The surface this binder covers is a largely hydrophobic patch of strands and loops on a TonB-dependent receptor-like beta-barrel domain-containing protein from Sphingomonas. The binder, a 93-residue miniprotein, meets it mainly with its fifth strand and two helices. Every structure and outcome here is a computed prediction, and none comes from an assay.

Target sequence: MLQLWAENGTPMLGLGDRLFKFAGVANVGWDFTGGAQSGTIVDGRFTQYPNCVPFAFSIRNNFDNRGGGVQLNISGNTLTWSYPYPETDKAYKRPNTQFIYGIY

Starting binder: SNISARVERLGPGEFRYTLRVEGMDDIVVRARLTAPGIYRLVVDGRNYRARADSEDELRQAAAVLMTRRVAERRGEPPSLRLFARIAWLLLNN

A model of the two together, with the target as the first chain:
Amino acid sequence: MLQLWAENGTPMLGLGDRLFKFAGVANVGWDFTGGAQSGTIVDGRFTQYPNCVPFAFSIRNNFDNRGGGVQLNISGNTLTWSYPYPETDKAYKRPNTQFIYGIY
Amino acid sequence: SNISARVERLGPGEFRYTLRVEGMDDIVVRARLTAPGIYRLVVDGRNYRARADSEDELRQAAAVLMTRRVAERRGEPPSLRLFARIAWLLLNN
């Protein structure tokens, strides 16, 4: 169990109270999922503990986040990744994106 | 933003973790085992104590300190996104 204190013995607030438990990494977009607008990852670890908080963050190739990049949402045991525009929107492609996910 | 990390084992129970953020001076956290499962961590001349049952836990303690320092230098509150990214970098180094 990780615990972190300042020199005076005061416990550090918030960030030091939990560890990340990374469940995985995923790649989506033209080179990985083609033209698919959305998809899901089902992982029982998202609800493994009663007080855990699921997370997902993009870490690479998400430069089109101005409304063209992938959106990540977690509900229950399901992570949904989705691009905001339908296939017929010629202004946007499915930019390759890598994201990490898990609980903390 | 370009961000990378380096993990160095300096000897038994002694580590140096370095975070490089584009446009910012490196942040270095030194960790030294001082008792079973207890480490002293030093960053920017400030001392911290961590209980860590593994090197992976210790690396996450360092990631917390690095996150706070990056946020401080940017004039922003620290975020879970930044913490997760730094922790990922240290754990996969």

Each candidate is made from the best design so far, the incumbent, and compared with it. Changes are always to the binder.

The first candidate is Arg81→Trp, in the second helix, where the arginine rests against target Phe57. Introducing it is predicted to lower binding, and the starting design stays. No reliable bound arrangement emerges. Two aromatic side chains might seem natural partners, but a rigid indole may fit less easily than a flexible arginine.

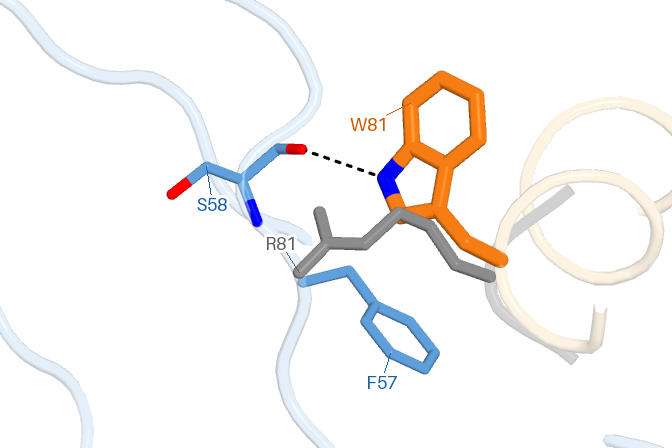
Arg81→Trp beside target Phe57 and Ser58, with the old side chain gray, the new one orange and target residues blue. Here and below, any dashes link polar atoms that lie close in one sampled model; the description keeps to bonds found in a majority of the models.

Arg51→His alters a fifth-strand residue that pairs backbones with target Gln3, makes a further hydrogen bond to it, and lies against Gln3 and Trp5. Predicted binding after this change is greatly reduced, and the model cannot place the binder with confidence. Histidine keeps the backbone groups, so the missing element is probably arginine's reach or its flat, charged tip.

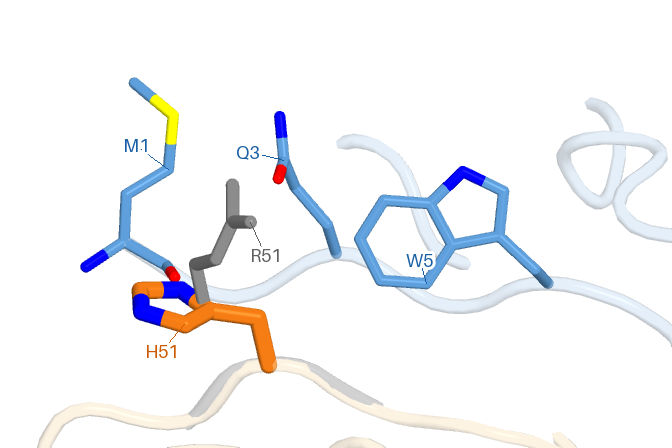
Arg51→His overlaid on the incumbent's pose, with target Met1, Gln3 and Trp5.

Glu57→Arg falls in the first helix, where the glutamate hydrogen-bonds to the backbone of target Met1 and Leu2 and touches Met1 and Leu19. This variant is predicted to bind far less tightly than the incumbent, with no dependable pose. A carboxylate can accept hydrogen bonds from backbone NH groups, whereas arginine is a donor, which plausibly explains the loss.

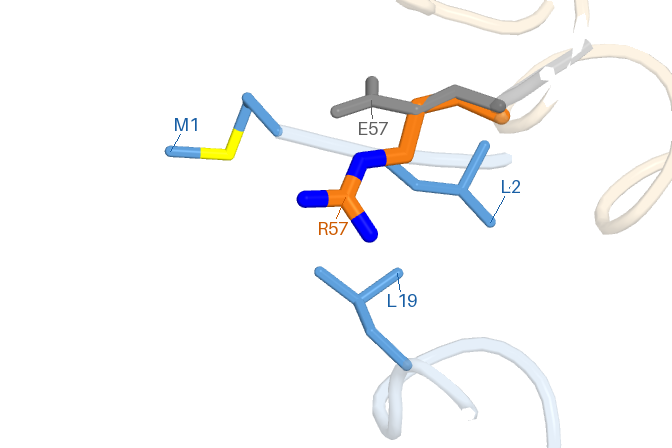
Glu57→Arg with target Met1, Leu2 and Leu19.

Glu57→Leu replaces the same hydrogen-bonding glutamate with a hydrocarbon. In the model this seems to hurt binding. Leucine sits against target Met1 and Leu2, and binder Arg51 and Asp53 gain contacts with Met1, but binder Val64 loses target Leu15, while Ala87 and Trp88 lose target Phe22. Nonpolar contact apparently does not repay the glutamate's hydrogen bonds.

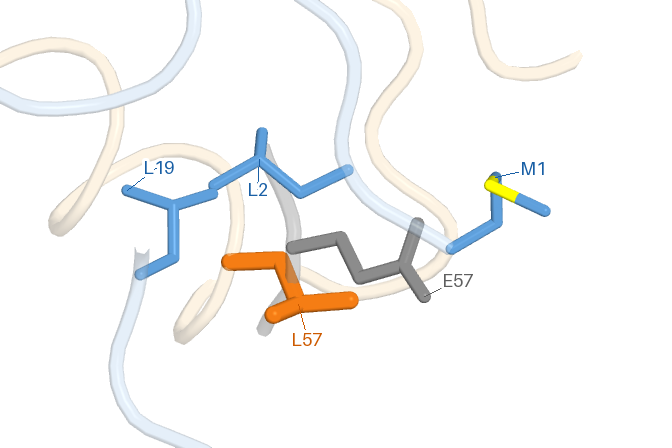
Glu57→Leu with target Met1, Leu2 and Leu19.

Ala50→Val enlarges a fifth-strand residue that only grazes target Gln3, Leu4 and Trp5. The variant behaves as an improved binder in the prediction and becomes the incumbent. Valine still only brushes those residues, while binder Asn47 gains a hydrogen bond to target Glu7 and binder Ala87 loses target Phe20. Beta-branched residues favor strands, so valine may steady the edge that pairs with the target.

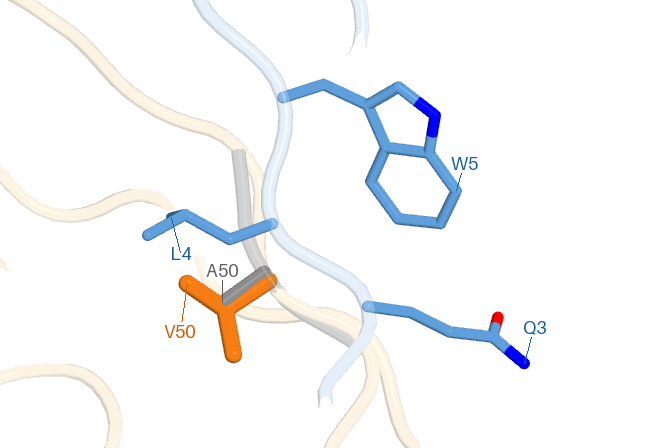
Ala50→Val with target Gln3, Leu4 and Trp5.

Tyr48→Val, on the same strand, removes a ring that lies against target Ala6 and Met12. Introducing it is expected to lower binding sharply, and no trustworthy complex forms. Losing the ring's contacts is a possible cause, though this result alone cannot show that the ring is needed.

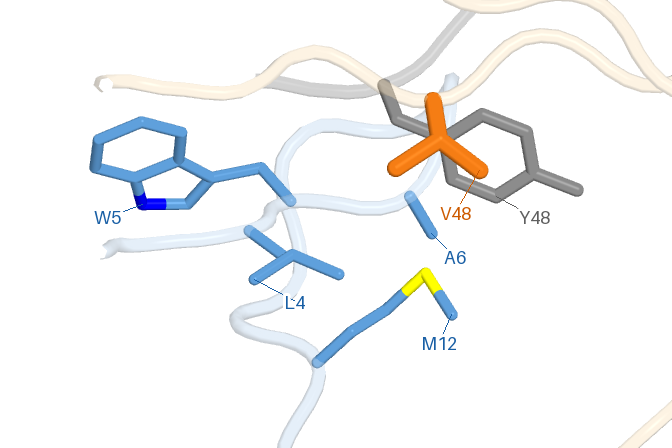
Tyr48→Val with target Leu4, Trp5, Ala6 and Met12.

Arg51→Lys and Trp88→Gly come together. The arginine pairs with target Gln3 and covers Trp5, while the tryptophan, in the second helix, touches target Phe22, Val25 and Ile100. Computed binding falls steeply, leaving the pose uncertain. Glycine removes a broad hydrophobic surface and tends to weaken helices, and lysine lacks arginine's flat tip, so either could be responsible.

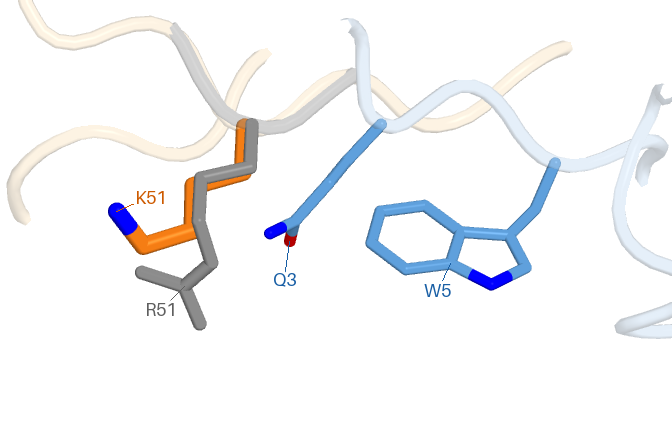
Arg51→Lys overlaid on the incumbent's pose, with target Gln3 and Trp5.

Ser79→Leu sits in the loop before the second helix, where serine makes only glancing contact with target Leu15. The variant is predicted to bind much less tightly, and the model finds no convincing placement. So slight a contact explains little. Serine often caps the start of a helix, a role leucine cannot fill.

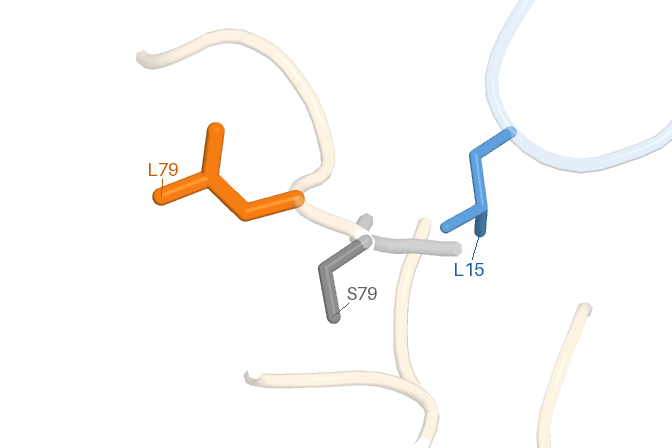
Ser79→Leu with target Leu15.

Tyr48→Ser puts a small polar group in place of the ring against target Ala6 and Met12. This looks neutral for predicted binding, and the incumbent stays. Serine just skims target Leu4, Trp5, Ala6 and Met12. Binder Leu65 loses target Leu4 and Met12, while Val50 gains target Leu2 and Ala87 regains target Phe20. The ring thus appears dispensable, and lost bulk cannot by itself explain the valine result.

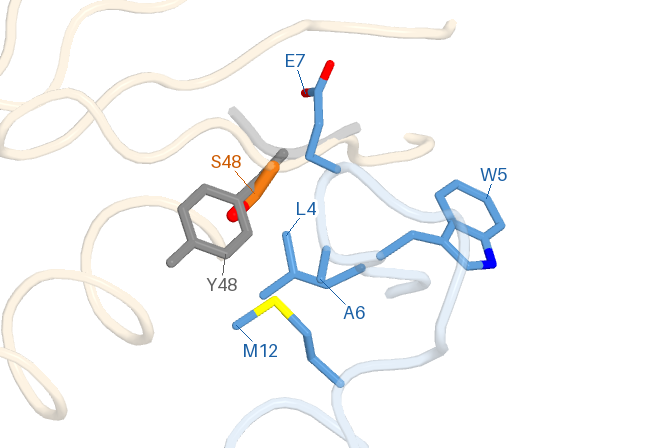
Tyr48→Ser with target Leu4, Trp5, Ala6, Glu7 and Met12.

Val50→Tyr enlarges the strand residue that lightly touches target Gln3, Leu4 and Trp5. It behaves as a badly compromised binder in the model, without a credible pose. Since alanine and valine are both accommodated, the likely problem is too little room for a ring.

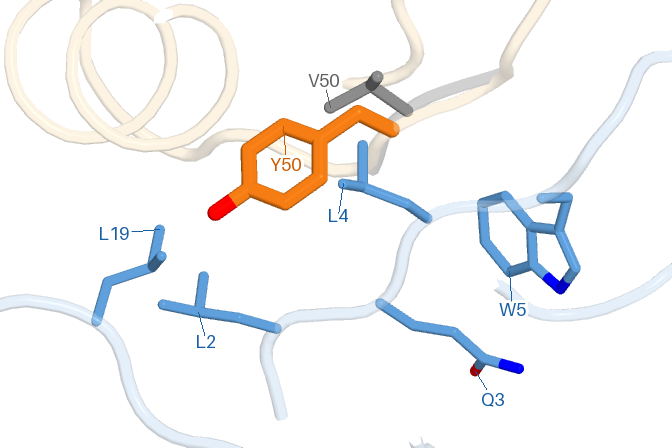
Val50→Tyr with target Leu2, Gln3, Leu4, Trp5 and Leu19.

Ala84→Met and Trp88→Ile both alter the second helix. The alanine touches target Phe20 and Phe57, and the tryptophan spans target Phe22, Val25 and Ile100. Introducing the pair is predicted to lower binding greatly. The binder shifts, leaving Met84 on target Phe57 and Ile88 on target Ile59. Binder Asp56 gains a salt bridge to target Arg60, but binder Gln60 loses its hold on target Leu19 and Phe20. Extra bulk at one site, missing bulk at the other, or both may unseat the helix.

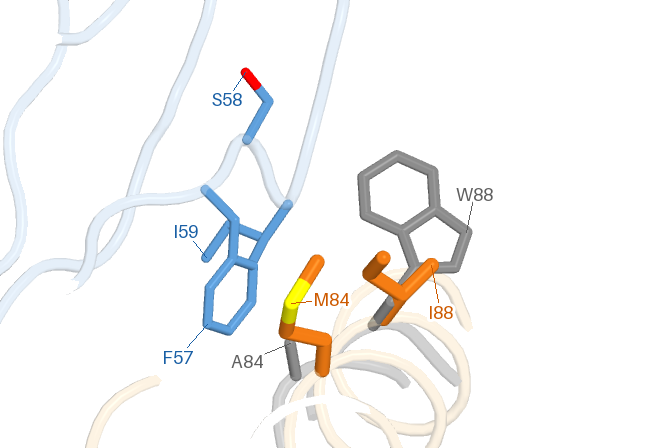
Trp88→Ile and Ala84→Met, with the old binder laid onto the new pose beside target Phe57, Ser58 and Ile59.

Tyr48→Val now comes with Pro77→Glu. The tyrosine rests on target Ala6 and Met12, and the proline, in a loop, has no steady contact with the target. Predicted binding improves, and both changes are carried forward. Val48 nestles against target Leu4 and Met12, which binder Leu65 gives up, while binder Ala87 regains target Phe20 and Asn47 loses its added hydrogen bond to target Glu7. Valine alone fared very poorly, so Glu77 matters in this combination. It makes no lasting target contact either, and may act through the binder's own loop.

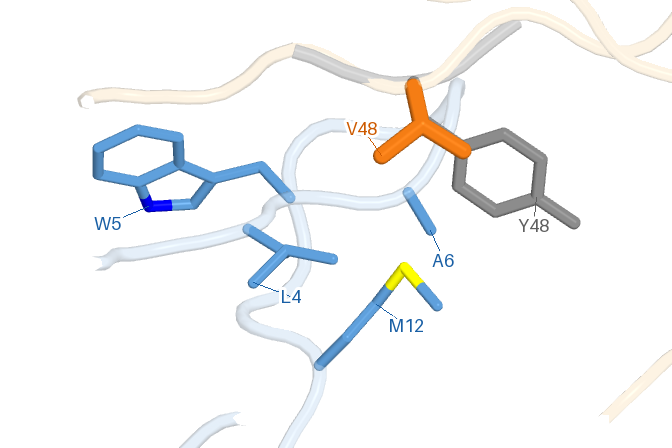
Tyr48→Val with target Leu4, Trp5, Ala6 and Met12.

The next candidate combines Gln60→Trp and Ser79→Ile. The glutamine, in the first helix, touches target Leu19 and Phe20 and hydrogen-bonds to the Phe20 backbone, while the serine grazes target Leu15. The variant is expected to bind far less tightly, and its position is unresolved. Tryptophan may crowd the site and forfeit the hydrogen bond, but isoleucine could suffice, given how leucine fared at binder position 79.

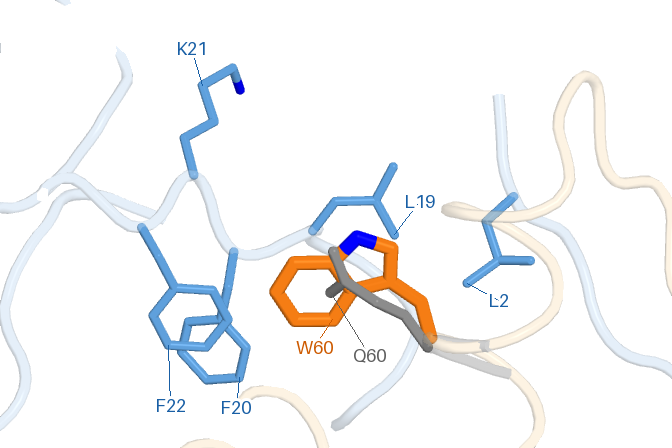
Gln60→Trp overlaid on the incumbent's pose, with target Leu2, Leu19, Phe20, Lys21 and Phe22.

Arg68→Gln and Arg85→Gln remove a positive charge from each helix. Arg68 touches target Met12 and hydrogen-bonds to the backbone of target Leu13, while Arg85 both touches target Ile59 and bonds to its backbone. The pair seems neutral for computed binding and is not kept. Gln68 only brushes Met12, Gln85 stays against Ile59, and binder Glu57 gains a hydrogen bond to the backbone of target Leu2. The arginines' hydrogen bonds look expendable, unless opposing effects cancel.

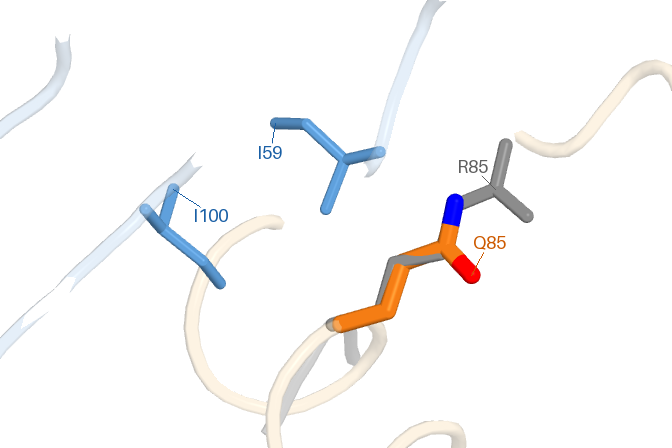
Arg85→Gln with target Ile59 and Ile100.

Val48→Tyr restores the original ring in place of the valine on target Leu4 and Met12, keeping Glu77. The variant behaves as a weaker binder in the prediction and is set aside. Tyrosine returns to target Ala6 and Met12, binder Leu65 recovers target Leu4 and Met12, and binder Glu57 bonds to the target's Leu2 backbone. Despite these contacts, valine is preferred when Glu77 is present, perhaps because it reaches Leu4 directly.

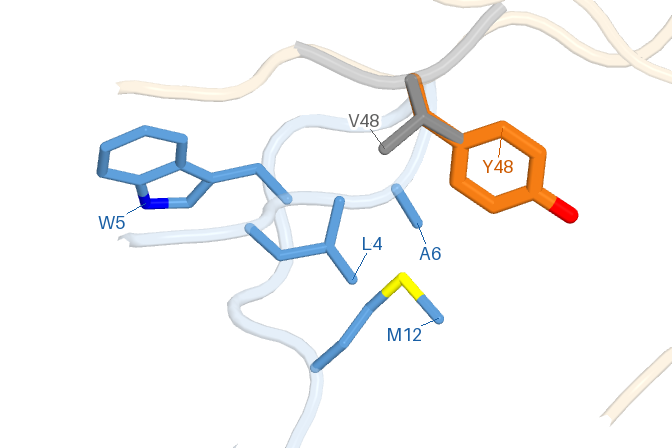
Val48→Tyr with target Leu4, Trp5, Ala6 and Met12.

Ala87→Tyr and Trp88→Tyr change neighbors in the second helix. The alanine touches target Phe20 and Phe22, and the tryptophan covers target Phe22, Val25 and Ile100. Introducing both is predicted to lower binding severely, with no well-defined complex. A ring may not fit in the alanine's place, and tyrosine is smaller and more polar than tryptophan, but the effects cannot be separated.

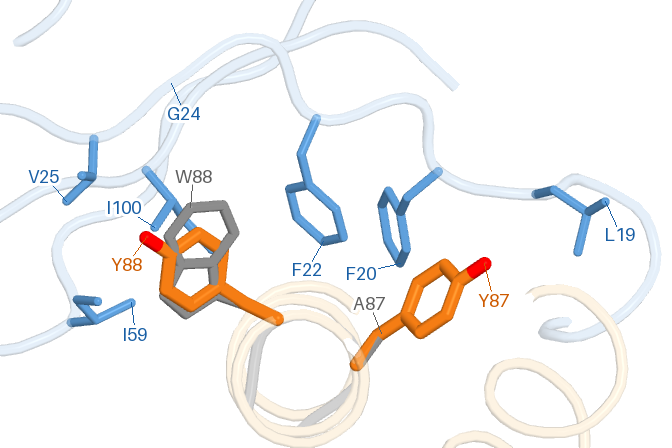
Trp88→Tyr and Ala87→Tyr overlaid on the incumbent's pose, with target Leu19, Phe20, Phe22, Gly24, Val25, Ile59 and Ile100.

Glu57→Leu returns on the present incumbent, where the glutamate's only steady contact is with target Leu19. Modelled binding is greatly reduced, and the binder finds no secure position. That one contact does not explain so large a loss. The glutamate's hydrogen bonds to the start of the target chain come and go between models, and that capacity may still matter.

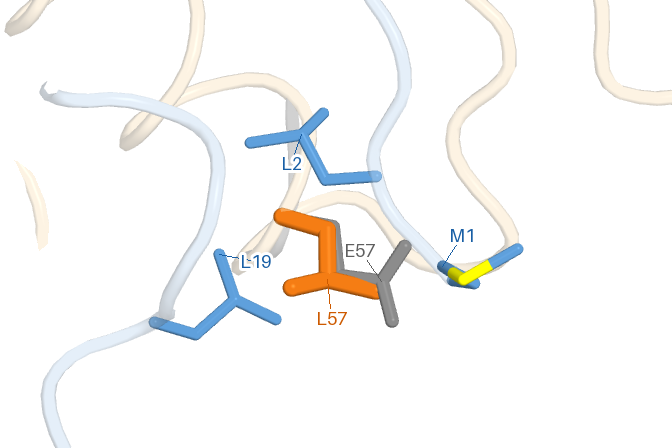
Glu57→Leu overlaid on the incumbent's pose, with target Met1, Leu2 and Leu19.

Arg85→Trp replaces the second-helix arginine that touches target Ile59 and hydrogen-bonds to its backbone. This variant is predicted to bind more tightly and becomes the incumbent. Trp85 lies against target Ile59 and Arg60. Binder Ile3 gains a hydrogen bond from its backbone to target Arg60, and binder Trp88 reaches target Gly24, though Ala87 loses target Phe20. The indole probably covers more surface, and it removes a positive charge from beside the target's arginine.

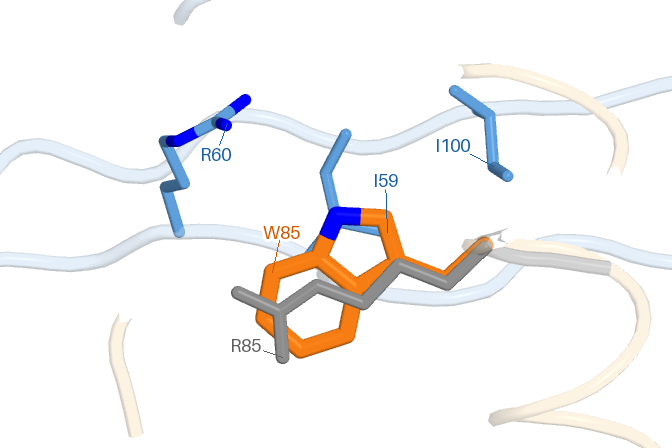
Arg85→Trp with target Ile59, Arg60 and Ile100.

Arg81→Trp is tried with Trp85 in place. Here the arginine rests on target Phe57 and hydrogen-bonds to the backbone of target Ser58. The change seems to hurt predicted binding badly and is dropped. Trp81 keeps Phe57 but not the hydrogen bond. Despite a few gains elsewhere, binder Leu80 loses target Phe57, Ile3 loses target Arg60, and Trp88 loses target Gly24. As in the first candidate, a rigid ring may disturb how this helix sits.

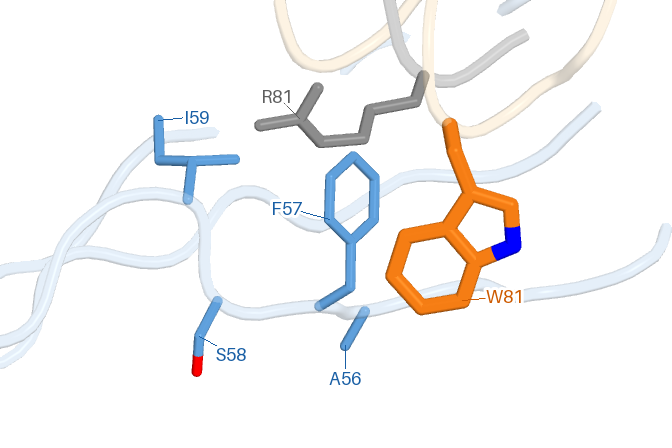
Arg81→Trp with target Ala56, Phe57, Ser58 and Ile59.

The best design overall carries Tyr48→Val, Ala50→Val, Pro77→Glu and Arg85→Trp. It is predicted to bind far better than the starting design, with a confidently modelled interface.

Final binder: SNISARVERLGPGEFRYTLRVEGMDDIVVRARLTAPGIYRLVVDGRNVRVRADSEDELRQAAAVLMTRRVAERRGEEPSLRLFAWIAWLLLNN

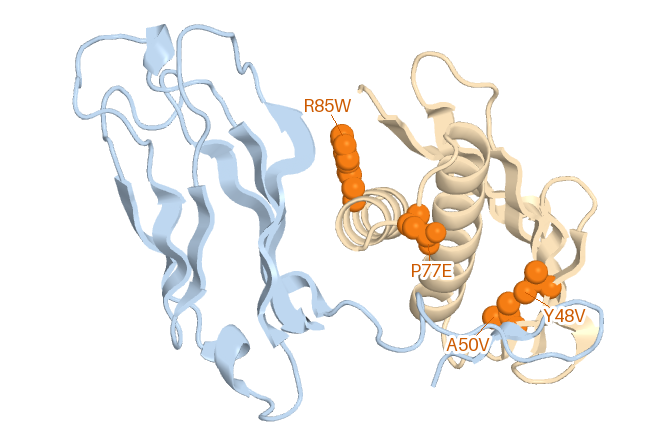
The final complex, with the target pale blue, the binder pale orange and side chains that differ from the start as orange spheres.

The predictions favor a binder that pairs a strand with the target's first residues and lays helices over the adjoining hydrophobic patch. Binder Asn47, Arg49 and Arg51 bond backbone to backbone with target Glu7, Trp5 and Gln3. Between them, valines at 48 and 50 suit target Leu4, although Val48 is favored only alongside Glu77. In the first helix, Glu57 and Gln60 supply polar groups for the target backbone at Met1 and Phe20.

The second helix meets target Phe20, Phe22 and Phe57 with Leu80, Phe83 and the small Ala84 and Ala87. The predictions favor a flexible arginine at binder position 81 and tryptophan at 85, over target Ile59 and Arg60. Trp88, over target Phe22, Val25 and Ile100, also seems worth keeping, though it and the two alanines were changed only in pairs.

The changes to avoid, by these predictions, are tyrosine at binder position 50, histidine at 51, arginine or leucine at 57, a large hydrophobic residue in place of Ser79, and tryptophan at 81. Added bulk is favored where there appears to be room for it and the neighboring contacts largely survive.